Sequential side-chain replacements in a helical minibinder against a Nudix hydrolase domain from Streptomycetaceae

The target was a Nudix hydrolase domain-containing protein from Streptomycetaceae, a member of a family that typically hydrolyses nucleoside diphosphates linked to other groups. Its sequence, which may be one domain of a longer protein, was: MTGAGGERPRTEHGERAAPGRAPGDGQQVAPGDGQQVAAGHGERPAAAARTVRAAGCVLWRRAPGTGSLEICLVHRPKYDDWSHPKGKLKRAEEPLAAALREVEEETGHRCAPGPRLSDSHYVADGRPKVVHYWAAEETGGRFVPNAEVDRVCWMSPEAARARLTRSRDRLLVDEFLALPRHA

The binder was a 66-residue helical minibinder, and its starting sequence was: SEEEKLKKEIKETLKKLKKAVKKAKDKGIGVLEEYVKEEAEQAKSLDPRSQLSFLRSFLKQVESLA

Modelled complex:
Amino acid sequence: MTGAGGERPRTEHGERAAPGRAPGDGQQVAPGDGQQVAAGHGERPAAAARTVRAAGCVLWRRAPGTGSLEICLVHRPKYDDWSHPKGKLKRAEEPLAAALREVEEETGHRCAPGPRLSDSHYVADGRPKVVHYWAAEETGGRFVPNAEVDRVCWMSPEAARARLTRSRDRLLVDEFLALPRHA
Amino acid sequence: SEEEKLKKEIKETLKKLKKAVKKAKDKGIGVLEEYVKEEAEQAKSLDPRSQLSFLRSFLKQVESLA
């Protein structure tokens, strides 16, 4: 271990993953084959693919001791990427409720929701996706490794922005930092 | 045809996206151009009807940031 002082991301060593979570993207919604064509009629256009709906948070805290602003990122070994905690909506689930549930499932942390952030729109596995986001302040809990997430890191917003794999996720850090108050 | 109509509407929506990105850059969202470029490229993997639907939703989101 390094003995140097100063700021460093807090990385959880993954000894054992807790099961039972889906990652929240990378899954295709299958609308069936689109339509049935009646005999003897012209071609009908296929319906647009259904959008996968997910929700998540920019999860933040004031670091214990220093009070410095930190953001929690999750690492997914399947994709070898860093991202904000998020996951798919369950049937009839409200997006905010899904965001809070996914934060706890992926990071082990409870949180209090704050301002809404911009949605993210992207395409994965041949399906369009939308992710609804909030800023959320961590209020307790601790990370337990699980099937989808093997590590979390708390780090400064600048470090988080640099660590994030996707530009859409970096945009969320910029929006979070533009909010008028964080404490 | 339906395909030609969709291709035309996709092209028009992409033009609007570029315009919205230009406007949004004045708001200090420096990563928005990269984001739009990445996701517009990925949207080519969808069938044209799905691509158009996605791009329209995406345009609405980008315009709200402008």

No binder described here was made or assayed; the structures and the effects on binding are all computed.

In the starting model, helices 2 and 3 of the binder, with the loop between them, covered the target. On helix 2, V31 lay against target S167 and L171, E34 paired with the positively charged R170, and E38 hydrogen-bonded to S167. Y35 contacted R168 and L171, and its side chain hydrogen-bonded to the backbone of H121. E39 formed a salt bridge with R168 and touched Y122. L46, in the loop, met V123, G126, R127 and P128. On helix 3, F54 spanned H121, Y122, V123 and P128, F58 rested on H121, and Q61 hydrogen-bonded to the backbone of D119. R49 and S50 reached the backbone of the A46–A49 stretch. This design was the first baseline; each later design was compared with the best one before it.

The first design carried Y35N, in the middle of helix 2. In the Y35N variant, the binder's hold on the target was predicted to be much weaker, and the baseline stood. Tyrosine had combined contacts to target R168 and L171 with a hydrogen bond to the H121 backbone. The smaller asparagine has no aromatic ring, which probably cost much of that contact; the model gave no reliable placement for it.

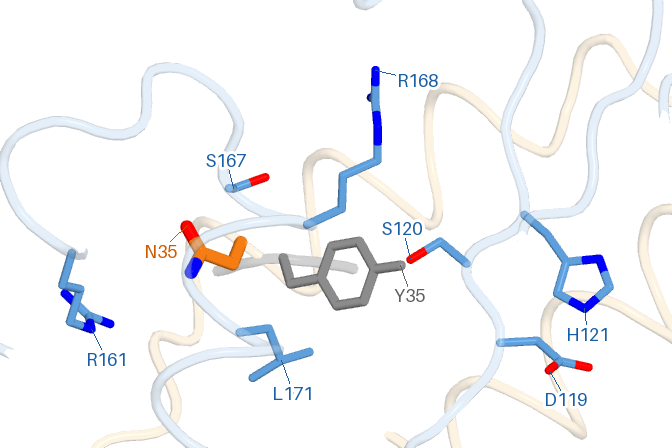
Close-up of Y35N, with the old side chain in gray, the new one in orange and target residues, including H121, R168 and L171, in blue. Only one of the repeated predictions is pictured each time, with dashes for its possible hydrogen bonds; the text goes by what most predictions agree on, which may be fewer bonds.

The second design combined F54L and F58V, both on helix 3. Under this pair, interaction with the target was predicted to be strongly disfavoured, and the baseline was kept. F54 had covered target H121, Y122, V123 and P128, while F58 had covered H121. Both replacements were smaller and lacked an aromatic ring, so lost contact area is a likely reason, but the pair does not show which position mattered more.

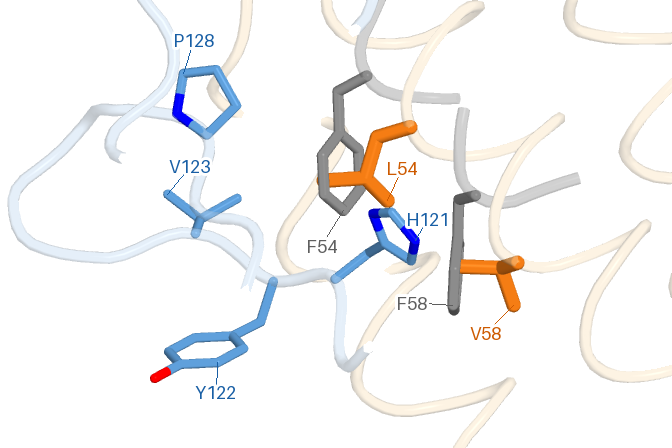
Close-up of F54L and F58V with target residues H121, Y122, V123 and P128.

The third design carried E39Q, towards the end of helix 2. Versus the baseline, the E39Q variant was probably much the weaker binder, and it was not carried forward. E39 had bridged to target R168 and touched Y122. Glutamine is close to glutamate in size but uncharged, so the result suggests that the negative charge opposite R168 was important.

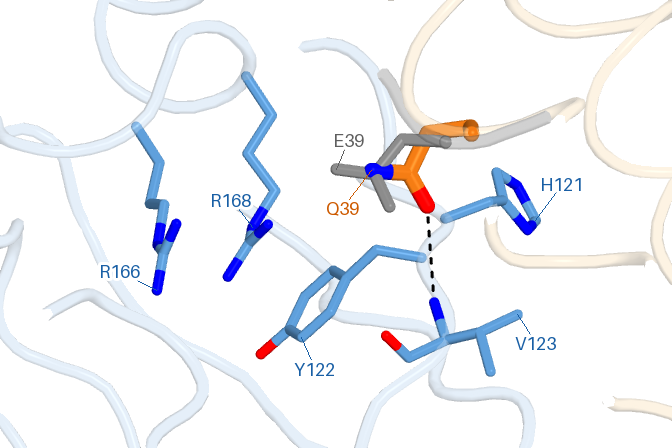
Close-up of E39Q with target residues including Y122, V123 and R168.

The fourth design carried Q42A, one helical turn or so beyond E39. Predicted affinity for the Q42A variant went up, and it became the new baseline. Q42 had made only marginal contact with target V123 and R166, whereas A42 sat against V123. A small nonpolar side chain probably suited the nonpolar valine better. Elsewhere, the binder's Q61 gained a contact with target S118.

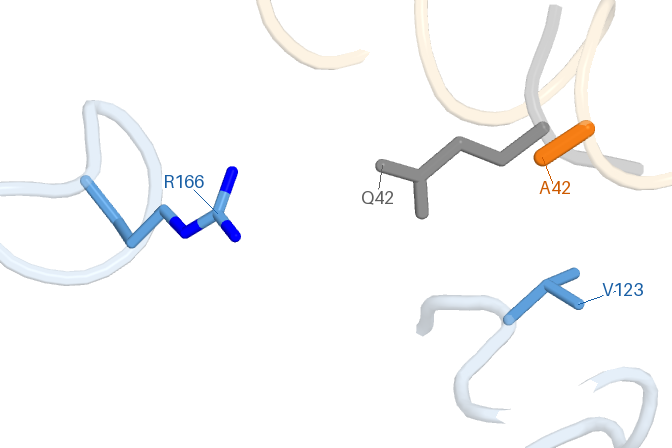
Close-up of Q42A with target residues V123 and R166.

The fifth design carried F58Q on helix 3. In the F58Q variant, the binder's hold on the target was predicted to be far weaker, and the baseline was unchanged. F58 had rested on target H121. Glutamine is polar and not aromatic, a probable disadvantage there, although the model offered no dependable view of its new contacts.

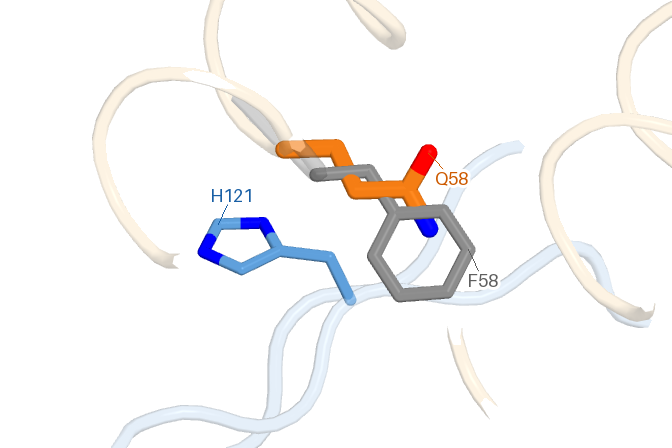
Close-up of F58Q with target residue H121.

The sixth design paired V31Y, near the start of helix 2, with R49G, at the start of helix 3. Under this pair, interaction with the target was predicted to be strongly disfavoured, and neither replacement was retained. V31 had fitted against target S167 and L171, and R49 against A47. The larger tyrosine may have been too bulky for its site, while glycine removed the arginine side chain entirely; the two effects cannot be separated.

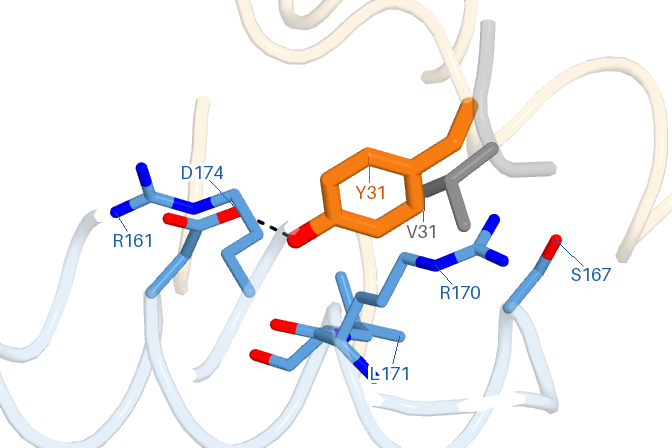
Close-up of V31Y with target residues including S167, R170, L171 and D174.

The seventh design combined Y35F on helix 2 with S50D on helix 3. Versus the baseline, it was probably much the weaker binder, and it was set aside. Phenylalanine keeps the ring of Y35 but lacks the hydroxyl, so it could not preserve the side-chain hydrogen bond to the backbone of target H121. S50 had only grazed A49, and the share of the loss due to its charged replacement was unclear from this pair.

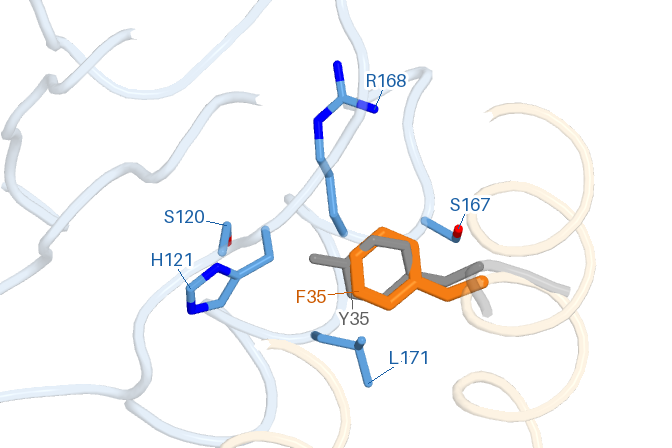
Close-up of Y35F with target residues including H121, S167, R168 and L171.

The eighth design carried F58S. Predicted affinity for the F58S variant went down sharply, and the baseline remained in place. Serine is small and polar, and probably could not replace the broad contact between F58 and target H121.

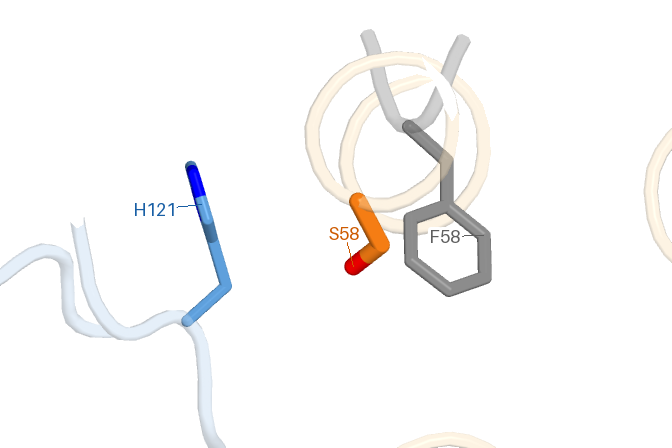
Close-up of F58S with target residue H121.

The ninth design carried Y35F alone. In this variant, the binder's hold on the target was predicted to be far weaker, and tyrosine was retained. With no second replacement present, the result points to the hydroxyl of Y35, and its hydrogen bond to the H121 backbone, as important in its own right.

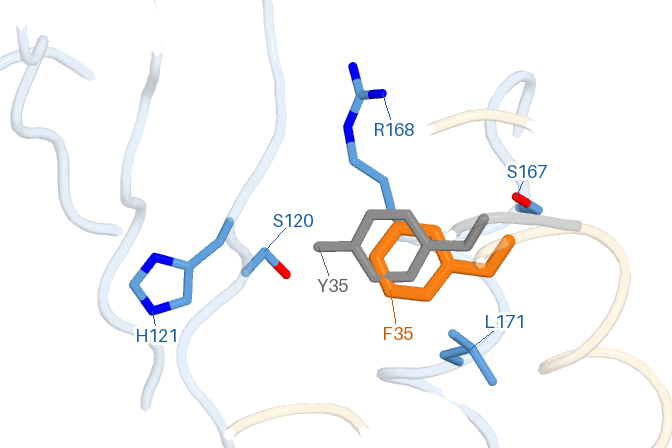
Close-up of the single replacement Y35F with target residues including S120, H121, R168 and L171.

The tenth design joined E39L and A42N, both on helix 2. Under this pair, interaction with the target was predicted to be strongly disfavoured, and the baseline held. In the baseline, E39 bridged to target R168, hydrogen-bonded to the backbone of V123 and touched Y122, while A42 lay against V123. Leucine could not supply the charge, and asparagine put a polar group beside a nonpolar residue; either could have contributed.

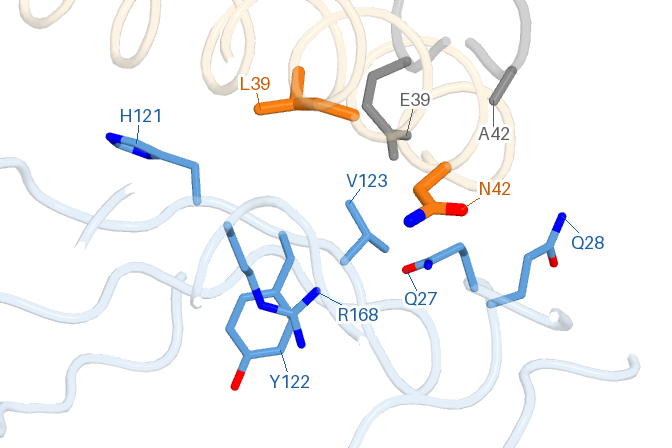
Close-up of E39L and A42N with target residues including Y122, V123 and R168.

The eleventh design combined E9L on helix 1 with L65F near the end of helix 3. Versus the baseline, it was probably the stronger binder, and both replacements were carried forward. Position 9 had no steady contact with the target before or after. L65 had touched only E175, whereas F65 reached S118, L171 and E175. The larger aromatic side chain may account for the gain, but the contribution of E9L was not isolated.

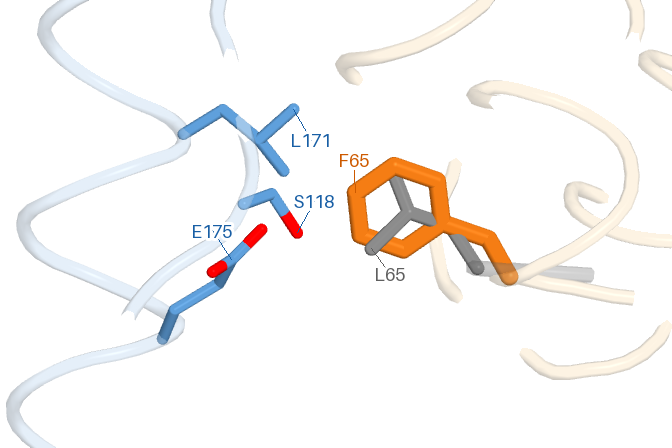
Close-up of L65F with target residues S118, L171 and E175.

The twelfth design carried S50T on helix 3. Predicted affinity for the S50T variant went up, and it became the baseline. S50 had just brushed target A47; T50 contacted A49 and P128, and its side chain hydrogen-bonded to the backbone of A49. Threonine's additional methyl group probably helped it fill this site, even though L46 lost its contact with P128.

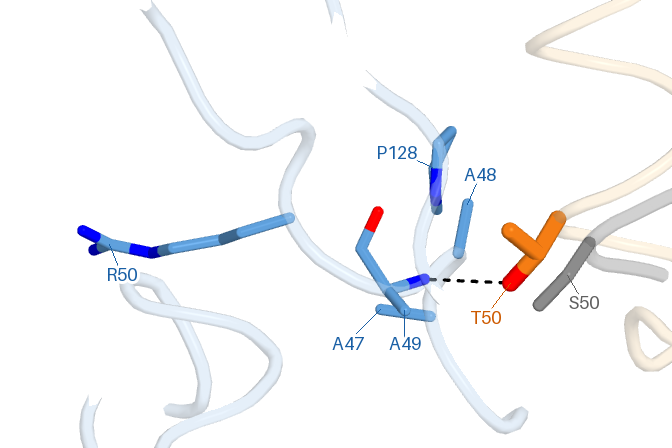
Close-up of S50T with target residues including A47, A49 and P128.

The thirteenth design paired L32I on helix 2 with F54I on helix 3. In this variant, the binder's hold on the target was predicted to be far weaker, and neither change was kept. L32 had made slight contact with target L171, while F54 had spanned H121, Y122, V123 and P128. Loss of the aromatic ring at 54 was a plausible cause, though this pair alone could not establish it.

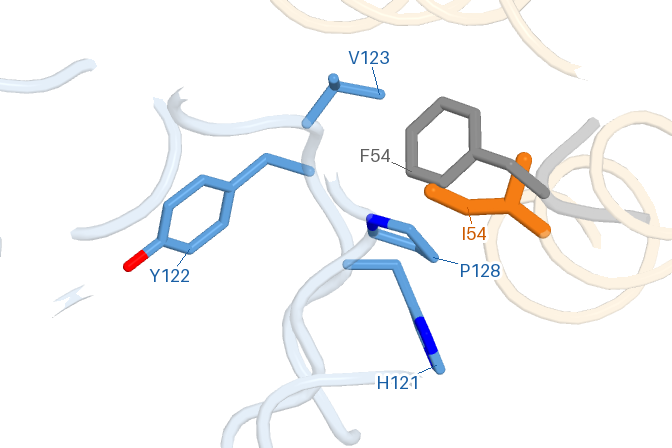
Close-up of F54I with target residues H121, Y122, V123 and P128.

The fourteenth design paired L32I with F58L. Under this pair, interaction with the target was predicted to be favoured, and both replacements entered the baseline. I32 lay against target L171, but L58 made less contact with H121 than F58 had. Nearby, S57 gained contact with H121 and L46 with P128, while R49 and T50 lost hydrogen bonds to the target backbone and F54 lost P128. These mixed changes do not clearly explain the gain.

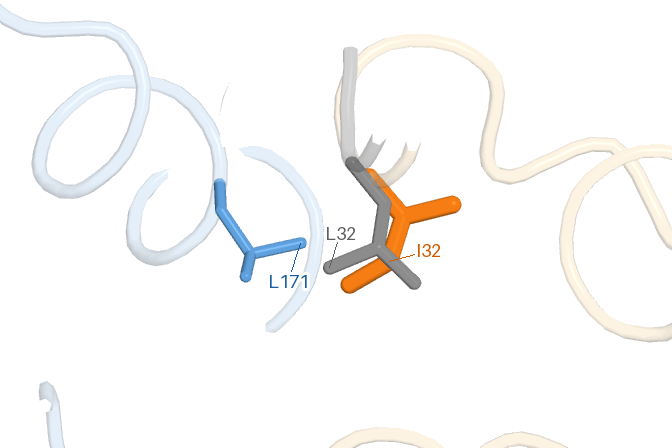
Close-up of L32I with target residue L171.

The fifteenth design carried T50F on helix 3. Versus the baseline, the T50F variant was probably much the weaker binder, and T50 stayed. Threonine had touched target P128; phenylalanine instead met A46 and A49. L46 lost R127, and Q61 lost its hydrogen bond to S118. The bulkier side chain may have disturbed these neighbours, although the contacts alone do not account for so large a drop.

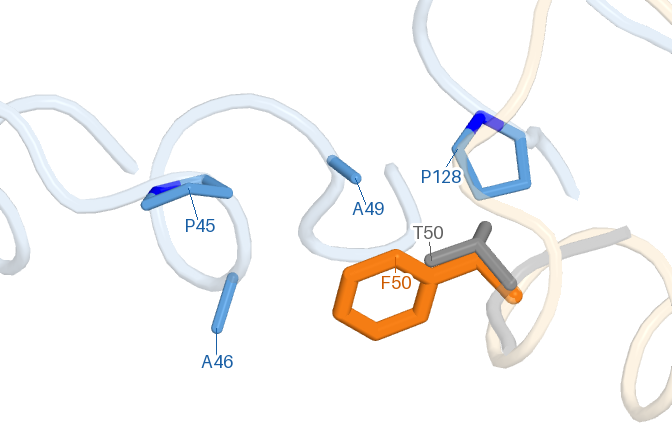
Close-up of T50F with target residues P45, A46, A49 and P128.

The best design overall was therefore the fourteenth, which carried Q42A, E9L, L65F, S50T, L32I and F58L. It was predicted to bind far better than the starting design, with a confidently modelled interface. Its sequence was: SEEEKLKKLIKETLKKLKKAVKKAKDKGIGVIEEYVKEEAEAAKSLDPRTQLSFLRSLLKQVESFA

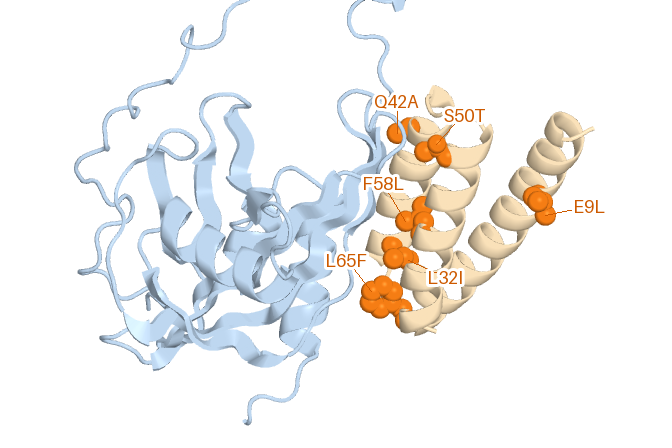
The whole final complex, with the target in pale blue, the binder in pale orange and the side chains that differ from the start as orange spheres.

Taken together, the predictions favor a binder that meets this target with helix 2, the following loop and helix 3. Position 35 calls for tyrosine, since both asparagine and phenylalanine fared badly alone. Position 39 calls for a negative charge facing target R168: the neutral glutamine failed alone, and leucine failed in a pair. Position 42 favors small, nonpolar alanine against V123. Position 50 favors threonine over serine, and bulky phenylalanine is best avoided. At 54, phenylalanine is the safest choice; leucine and isoleucine each failed, but only in pairs. Position 58 should stay nonpolar, as glutamine and serine both failed, while leucine was accepted alongside L32I. Valine at 31 is worth keeping, although tyrosine there was tried only with R49G. Phenylalanine at 65 looks useful for reaching L171 and E175, with the caveat that it arrived together with E9L.